# A nanobody interface on an Oryzomicrobium DNA transformation protein

The target was a DNA transformation protein from Oryzomicrobium, or possibly one domain of it. Its site comprised a largely hydrophobic face of β-strands, the bordering loops and the C-terminal tail. All structures and binding effects described here were inferred by computation, and none was observed experimentally.

Target sequence: MPDDDLTWLLDRLAPLGRVSARRMFGSRGLYCDGVFFAIYSDGQLYLKADDGNRDDFTRLGLTPLTFQAPSGRVQVLPYYPLPDEAADDDGALWRWCRSAIAAGLRRGRPTPGQRGRHRTATADPT

Starting nanobody: DVQLQESGGGLVQAGGSLRLSCAASGSLSFILAMGWWRQAPGKEREFVARIKFDGSIDLADSVKGRFTISIDSAENTLALQMNRLKPEDTAVYYCFADWDRKYWGQGTQVTVSS

In silico complex, binder last:
């Protein structure tokens, strides 16, 4: 059951901090202490990446999350599959997830006031 | 291609409630945002609410505390719960979905009488 697998994953992640999952469209978003760091979809964990950690994933031959938008156009999102070494090794799992959390922190944790305006907001509907 | 179908519009007395739904054809996986805009007669289309890829929610100031946006467990249905409706909420409400560009529904009329 997908929910059972996610529950098990959340148990394994508990040492990182207050880890929670929130429902997203066809997936779940994972947060640690309010920082969005991963997507869980179809039994697979995808970790947030940016310029600071991307090379760690590509060095392993991993490719970013890619899907076809309804227009037919291929989109690439800056999220990478959890490396296989983390499947049976909690230490590896925590290291990779901490890398993703760091990427989330660099993007800017929402704070009251004037920070956090960046990157994806330019696709404004107006 | 994606199609969006709004429902739940209608006529309601001021102070009342309505629940709008938006059903999407196909998967919503990895959508950047989904939400609602509205357009009153003679006015420009204005943002109402959206839920973004990272789960965060934006609400227009005029609806904060009164409107709630959510995605139901079916994954392909967006909902807008509208409480304590006012005559100025009268508008056509459009569902949108944002991937590589914005996809729009046909709109559903909400009329709030005094």
């Amino acid at each position: 059951m997908p929910d059972d697998d996610l529950t098990w994953l959340l148990d394994r992640l508990a040492p990182l901090g207050r880890v929670s999952a929130r429902r997203m469209f066809g997936s779940r978003g994972l947060y640690c202490d309010g920082v969005f760091f991963a997507i869980y979809s179809d039994g697979q964990l995808y970790l947030k990446a940016d310029d600071g950690n991307r090379d760690d994933f590509t060095r392993l031959g991993l490719t970013p999350l890619t899907f076809q938008a309804p227009s037919g156009r291929v989109q690439v999102l800056p999220y990478y599959p959890l490396p296989d070494e983390a499947a049976d090794d909690d230490g590896a799992l925590w290291r990779w997830c901490r890398s993703a959390i760091a990427a989330g922190l660099r993007r800017g944790r929402p704070t009251p006031g004037q920070r956090g305006r960046h990157r994806t907001a330019t696709a404004d509907p107006t | 291609d994606v199609q969006l179908q709004e429902s739940g519009g209608g006529l309601v007395q001021a102070g009342g409630s309505l629940r709008l739904s938006c059903a999407a054809s196909g998967s919503l996986s990895f959508i950047l945002a989904m939400g609602w805009w509205r357009q009153a007669p003679g006015k420009e289309r204005e943002f109402v609410a959206r839920i973004k890829f990272d789960g965060s929610i934006d609400l227009a100031d005029s609806v904060k505390g009164r409107f709630t946006i959510s995605i139901d467990s079916a994954e392909n249905t967006l909902a807008l719960q509208m409480n304590r409706l006012k005559p100025e909420d009268t508008a056509v409400y459009y569902c949108f979905a944002d991937w590589d560009r914005k996809y729009w529904g046909q709109g559903t009329q909400v009329t709030v009488s005094s």

Residues were numbered sequentially along each chain, without an antibody numbering scheme. Each variant was made from, and compared with, the best design so far, initially the starting nanobody.

## CDR3 and the loop around target Pro70

The first variant put glycine in place of Arg101 and glutamate in place of Lys102, binder residues that grazed target Ser71 and Ala123 to Pro125, respectively. On this prediction, the pair would make binding weaker. No reliable pose emerged. Such marginal contacts explained little, although added flexibility or altered charge may have unsettled CDR3.

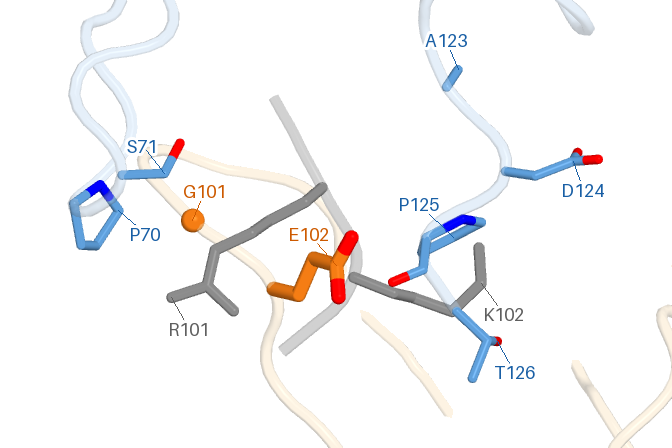
Glycine in place of Arg101 and glutamate in place of Lys102 near target Ser71 and Ala123 to Pro125, with old side chains gray, new ones orange and target residues blue. Each close-up shows one of several predicted models, with close polar atoms joined by dashes; the description keeps to bonds found in a majority of the models.

Glutamine was next tried in place of binder Tyr103, which rested on target Pro70 and hydrogen-bonded to the Ser71 backbone. The predicted result was poorer binding, without a dependable pose. Aromatic rings stack well on proline, and glutamine probably could not supply that surface.

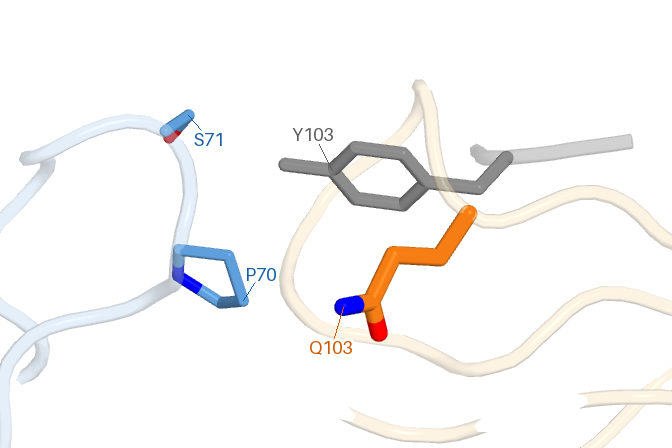
Glutamine in place of Tyr103, beside target Pro70 and Ser71.

Another variant carried threonine in place of both Ser29 and Lys102, which lightly touched target Gly26 and Phe67, and the tail, respectively. According to the model, this likely diminished binding. The binder's placement became uncertain, and the sparse original contacts did not reveal which edit mattered.

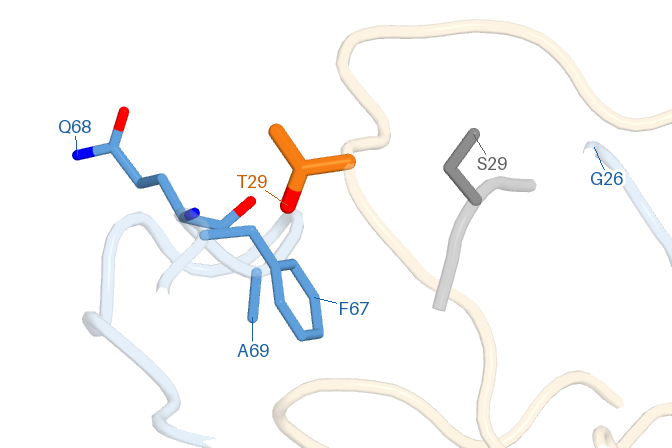
Threonine in place of Ser29, overlaid on the earlier pose near target Gly26 and Phe67.

Serine in place of binder Asp100, which lay against target Ala69 and hydrogen-bonded to Ser71, was combined with proline in place of the peripheral Lys102. Binding was predicted to weaken, and no convincing pose was found. Serine may have been too short for the hydrogen bond, or proline may have distorted the loop.

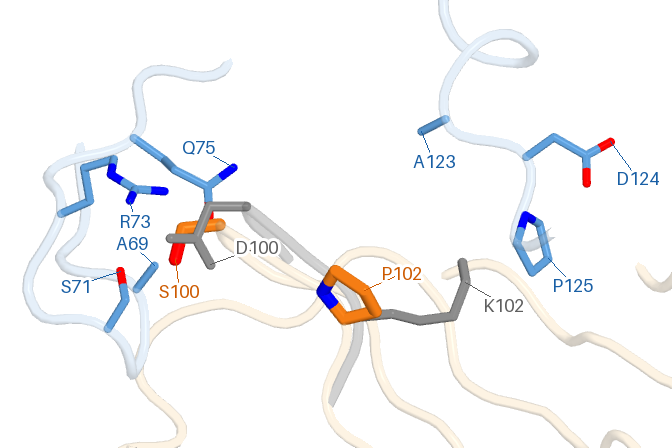
Serine in place of Asp100 and proline in place of Lys102, overlaid on the earlier pose near target Ala69, Ser71 and Asp124.

## The hydrophobic face and its margins

Phenylalanine was introduced in place of binder Leu28, which packed against target Phe25. Computed binding held about steady, and the edit was not retained. The new ring still met Phe25, but the pose shifted: binder Phe30 gained target Ser27 and lost Leu65, while Val2 and Ile51 lost their packing. Gains and losses apparently cancelled.

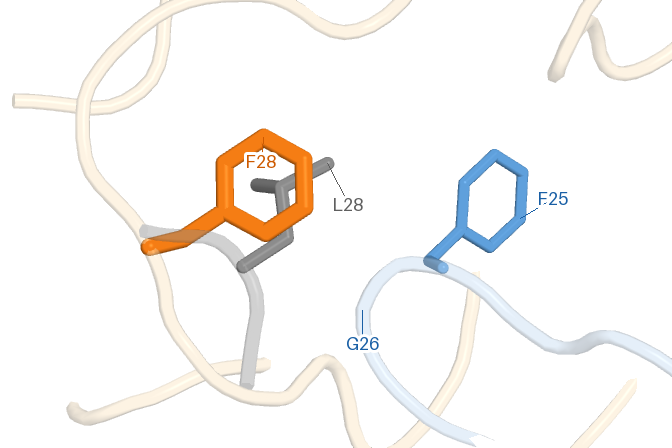
Phenylalanine in place of Leu28, beside target Phe25 and Gly26.

Binder Phe30 sat among target Ser41, Leu65, Phe67 and Leu77. Isoleucine in place of Phe30 was paired with arginine in place of Tyr103, the ring on target Pro70. The model suggested that binding suffered, and it offered no trustworthy pose. Either missing ring could have been responsible.

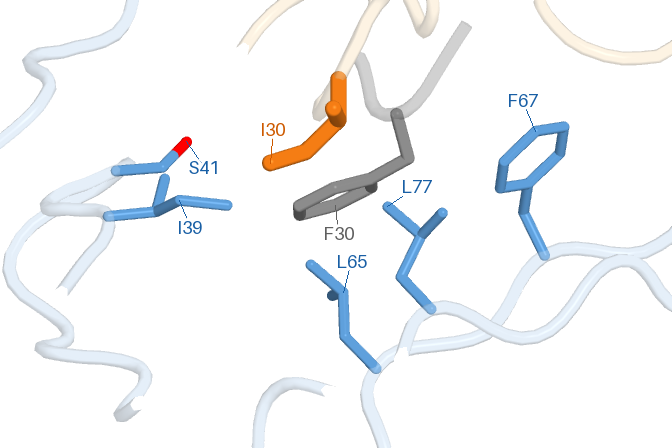
Isoleucine in place of Phe30, among target Ser41, Leu65, Phe67 and Leu77.

Isoleucine in place of Phe30 was then tested alone at the same patch. On this prediction, the single edit sufficed to weaken binding, again leaving the pose unresolved. Hydrophobicity alone seemed insufficient, perhaps because a shorter, branched side chain could not span target Leu65, Phe67 and Leu77.

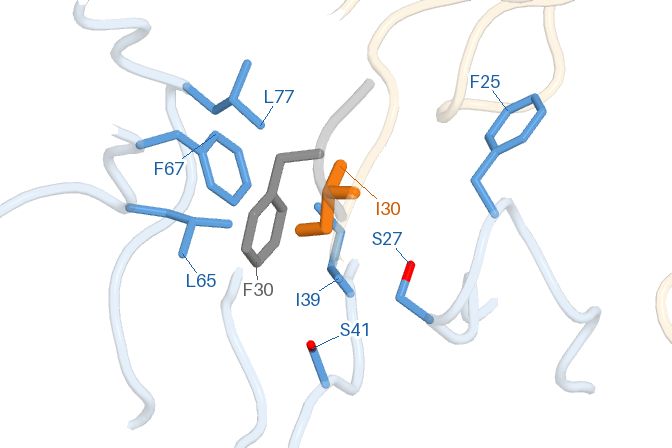
Isoleucine in place of Phe30 alone, with target Ile39, Leu65, Phe67 and Leu77.

Proline in place of binder Ile51, which contacted target Phe25, accompanied threonine in place of Tyr103, the partner of target Pro70 and Ser71. Predicted binding deteriorated, with no settled pose. Proline may have disrupted the strand leading into CDR2, while threonine lacked the ring, as glutamine and arginine had.

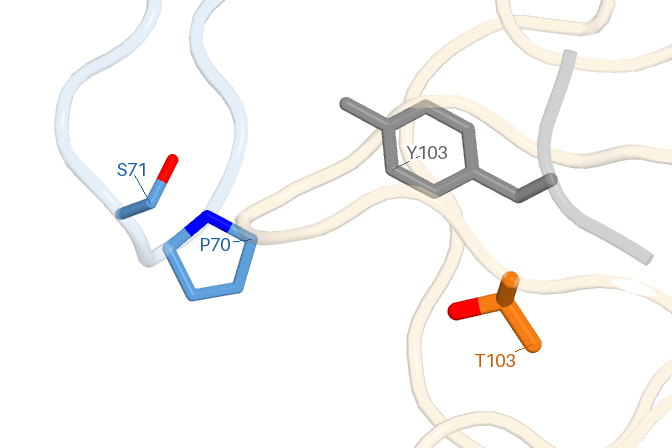
Threonine in place of Tyr103, beside target Pro70 and Ser71.

Asparagine in place of binder Phe30, on the Leu65 and Phe67 patch, was combined with methionine in place of Phe53, which covered target Ile39, Leu77 and Tyr79. The model indicated weaker binding and could not position the binder reliably. A polar amide probably suited that greasy patch poorly, but methionine's own effect remained unknown.

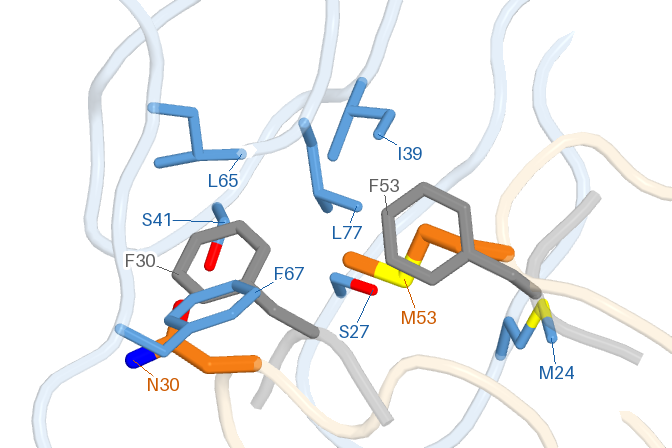
Asparagine in place of Phe30 and methionine in place of Phe53, near target Ile39, Leu65, Phe67 and Leu77.

## CDR3, CDR2 and the target's tail

Tyrosine in place of binder Asp98, which brushed target Ala123, came with glutamine in place of Asp100, the partner of target Ala69 and Ser71. Together they were expected to weaken binding, and no credible pose resulted. Both variants lacking Asp100 had fared poorly, suggesting a role for its carboxylate, although neither isolated it.

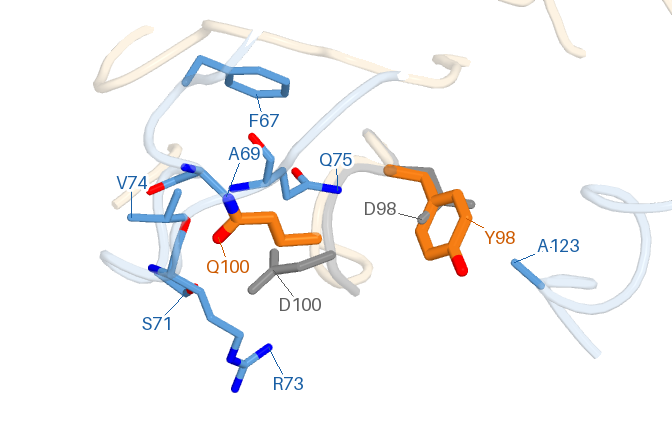
Tyrosine in place of Asp98 and glutamine in place of Asp100, overlaid on the earlier pose near target Ala69, Ser71 and Ala123.

The next variant had only tryptophan in place of Asp98, the residue skimming target Ala123. Predicted binding improved, and this became the best design so far. Trp98 itself made no stable target contact. In a shifted pose, binder Leu32 reached target Leu77, Gly55 formed a backbone hydrogen bond to Tyr31 and Asn76 met Phe25, while Phe30 left Leu77 and Ile51 left Phe25. The benefit was presumably indirect, perhaps through the shape of CDR3.

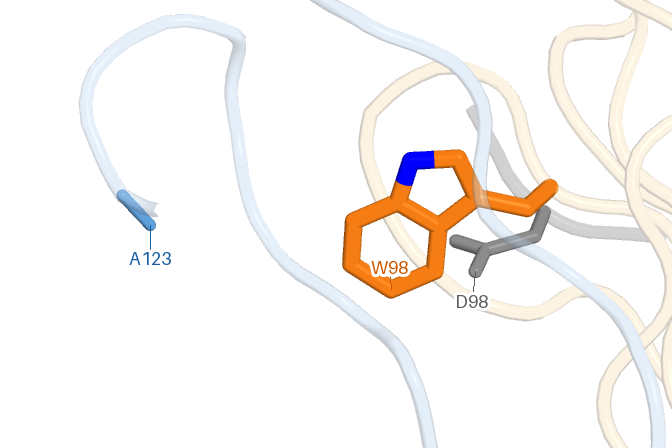
Tryptophan in place of Asp98, near target Ala123.

Arginine in place of binder Lys52, which scarcely reached target Met24, was paired with phenylalanine in place of Trp99, which lay on target Phe67, Ala69 and Pro70. According to the model, the pair likely enhanced binding, and both edits were carried forward. Arg52 formed a salt bridge with target Asp124 and a hydrogen bond to Thr126. Phe99 kept Ala69 and Pro70, binder Leu32 took up Phe67, and Asp54 paired with target Arg107. The new polar contacts may have helped, but neither edit could be credited alone.

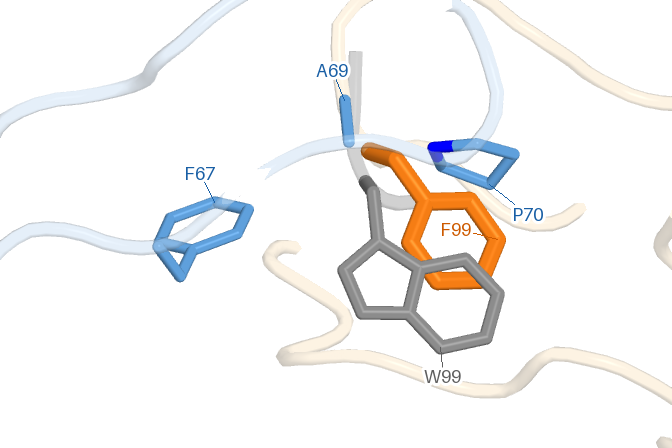
Phenylalanine in place of Trp99, beside target Phe67, Ala69 and Pro70.

Leucine was then put in place of binder Arg50, which hydrogen-bonded to the backbone of target Thr126. On this prediction, binding would be far weaker, and no clear pose survived. Leucine could not donate that bond and probably suited the polar chain end poorly.

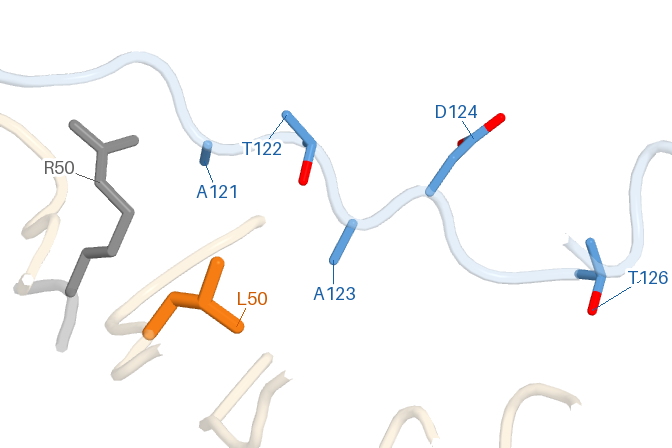
Leucine in place of Arg50, near target Asp124 and Thr126.

## CDR1 around target Ser41 and Asp42

Lysine in place of binder Ser29, by then hydrogen-bonded to the backbone of target Gln68, was combined with valine in place of Ile31, which touched target Phe25. Computed binding improved, and both edits were kept. In a shifted pose, Lys29 lay against target Gly26, hydrogen-bonded to Ser41 and formed a salt bridge with Asp42. Val31 retained Phe25, joined by binder Leu28 and Ser73, though Leu32 lost its packing. The charge pair was a plausible cause, but was not separated from the valine edit.

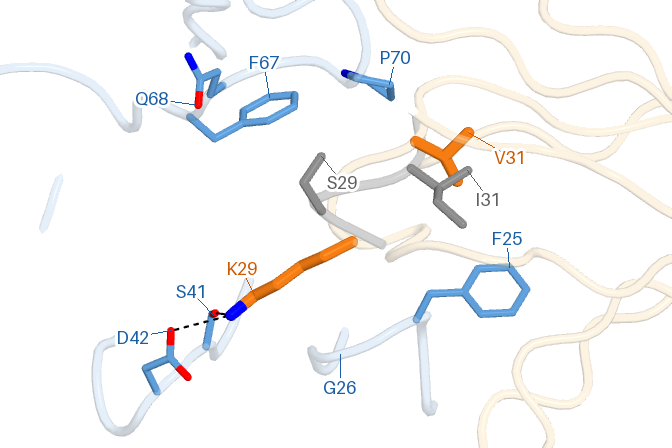
Lysine in place of Ser29 and valine in place of Ile31, near target Phe25, Gly26, Ser41 and Asp42.

Arginine in place of binder Lys29 altered the group meeting target Gly26, Ser41 and Asp42. The model pointed to diminished binding, so lysine stayed. Arginine kept those contacts and salt bridges appeared elsewhere, leaving the decline unexplained; its bulkier tip may have fitted less well.

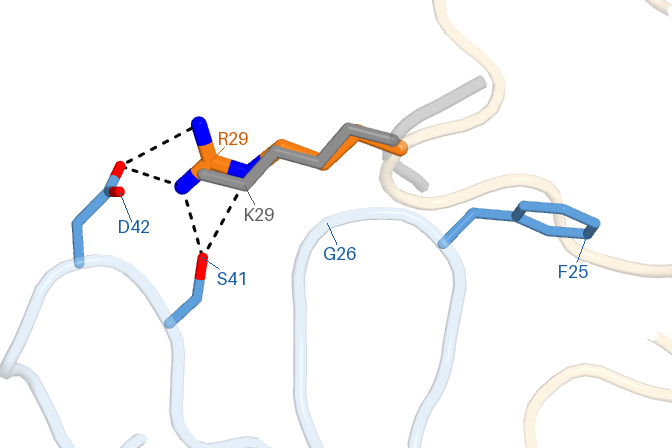
Arginine in place of Lys29, beside target Gly26, Ser41 and Asp42.

Valine in place of binder Phe30, still on target Ser41, Leu65, Phe67 and Leu77, came with phenylalanine in place of Leu32, which only skirted target Gln75 and Leu77. Binding was predicted to be much weaker. Val30 touched target Ile39 and Leu65, and Phe32 took over Phe67 and Leu77, but the pose moved and Lys29 lost its Gly26 and Ser41 contacts. A ring at position 32 apparently could not substitute for one at 30.

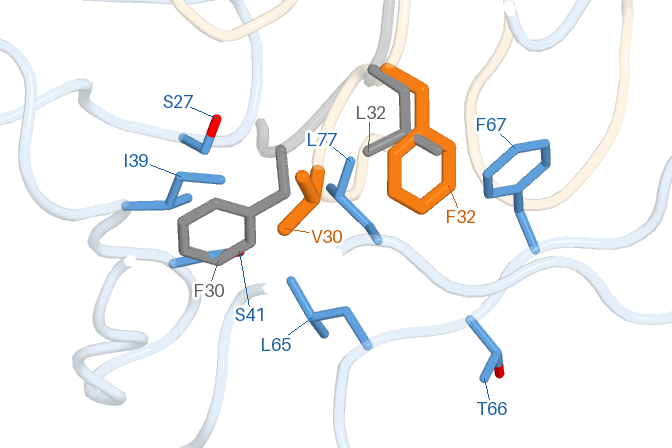
Valine in place of Phe30 and phenylalanine in place of Leu32 near target Ile39, Leu65, Phe67 and Leu77, with the old binder overlaid on the new pose.

## CDR2 against target Ile39

Tryptophan was tried in place of binder Phe53, which now contacted target Met24, Phe36, Ile39 and Tyr79. Predicted binding deteriorated sharply, and the edit was dropped. Trp53 kept Ile39 and Tyr79 but exchanged Met24 and Phe36 for Phe25, from which binder Ser73 withdrew. The indole was probably too large for the recess.

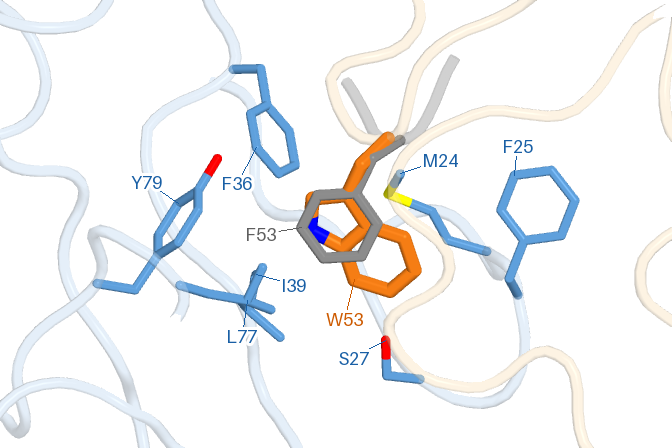
Tryptophan in place of Phe53, among target Met24, Phe25, Phe36, Ile39 and Tyr79.

Isoleucine in place of Phe53 was tested against the same target residues. According to the model, it likely strengthened binding, and it was retained. Ile53 packed only on target Met24 and Ile39, while binder Leu32 regained Leu77. A compact side chain may have let the neighbouring loop settle closer.

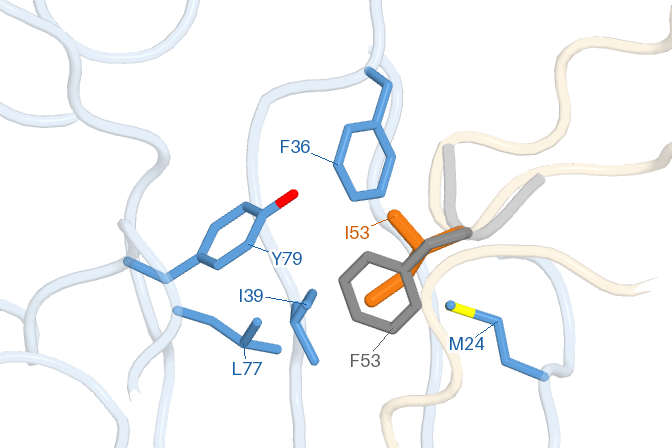
Isoleucine in place of Phe53, among target Met24, Phe36, Ile39, Leu77 and Tyr79.

## The assembled interface

That variant was the best overall, with a confidently modelled interface and predicted binding far better than at the start. Its accumulated edits gave it Lys29, Val31, Arg52, Ile53, Trp98 and Phe99.

Final nanobody: DVQLQESGGGLVQAGGSLRLSCAASGSLKFVLAMGWWRQAPGKEREFVARIRIDGSIDLADSVKGRFTISIDSAENTLALQMNRLKPEDTAVYYCFAWFDRKYWGQGTQVTVSS

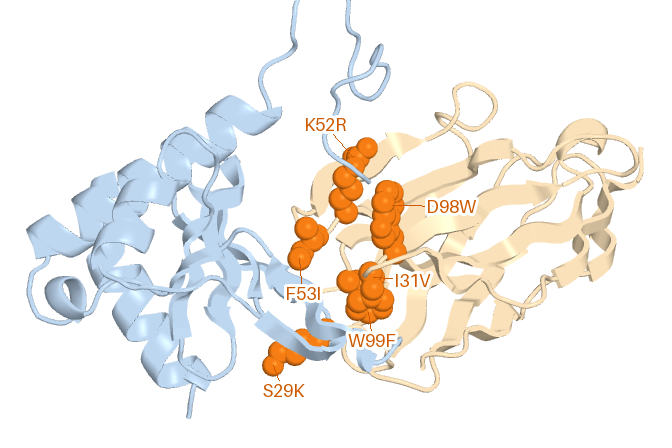
The final complex, with the target pale blue, the binder pale orange and side chains differing from the start as orange spheres.

## What this target wants from a binder

On the hydrophobic face, the predictions favored phenylalanine at binder position 30, against target Leu65, Phe67 and Leu77, and compact isoleucine at 53, against Met24 and Ile39. Target Phe25 was covered by binder Leu28, Met34 and Ile71, with no evident gain from a ring at 28. At the rim, lysine at 29 was preferred to arginine opposite target Asp42.

Around target Pro70, the predictions favored keeping Tyr103, an aromatic at 99 and probably Asp100, which finally hydrogen-bonded to Ser71 and paired with Arg73. They also favored Arg50 and Trp98, both ultimately resting on target Thr126. Support for Arg52 was less secure, since it ended without its salt bridge and near the like-charged target Arg107.

The predictions argued against smaller or polar side chains at binder position 30, loss of the ring at 103, leucine at 50 and tryptophan at 53.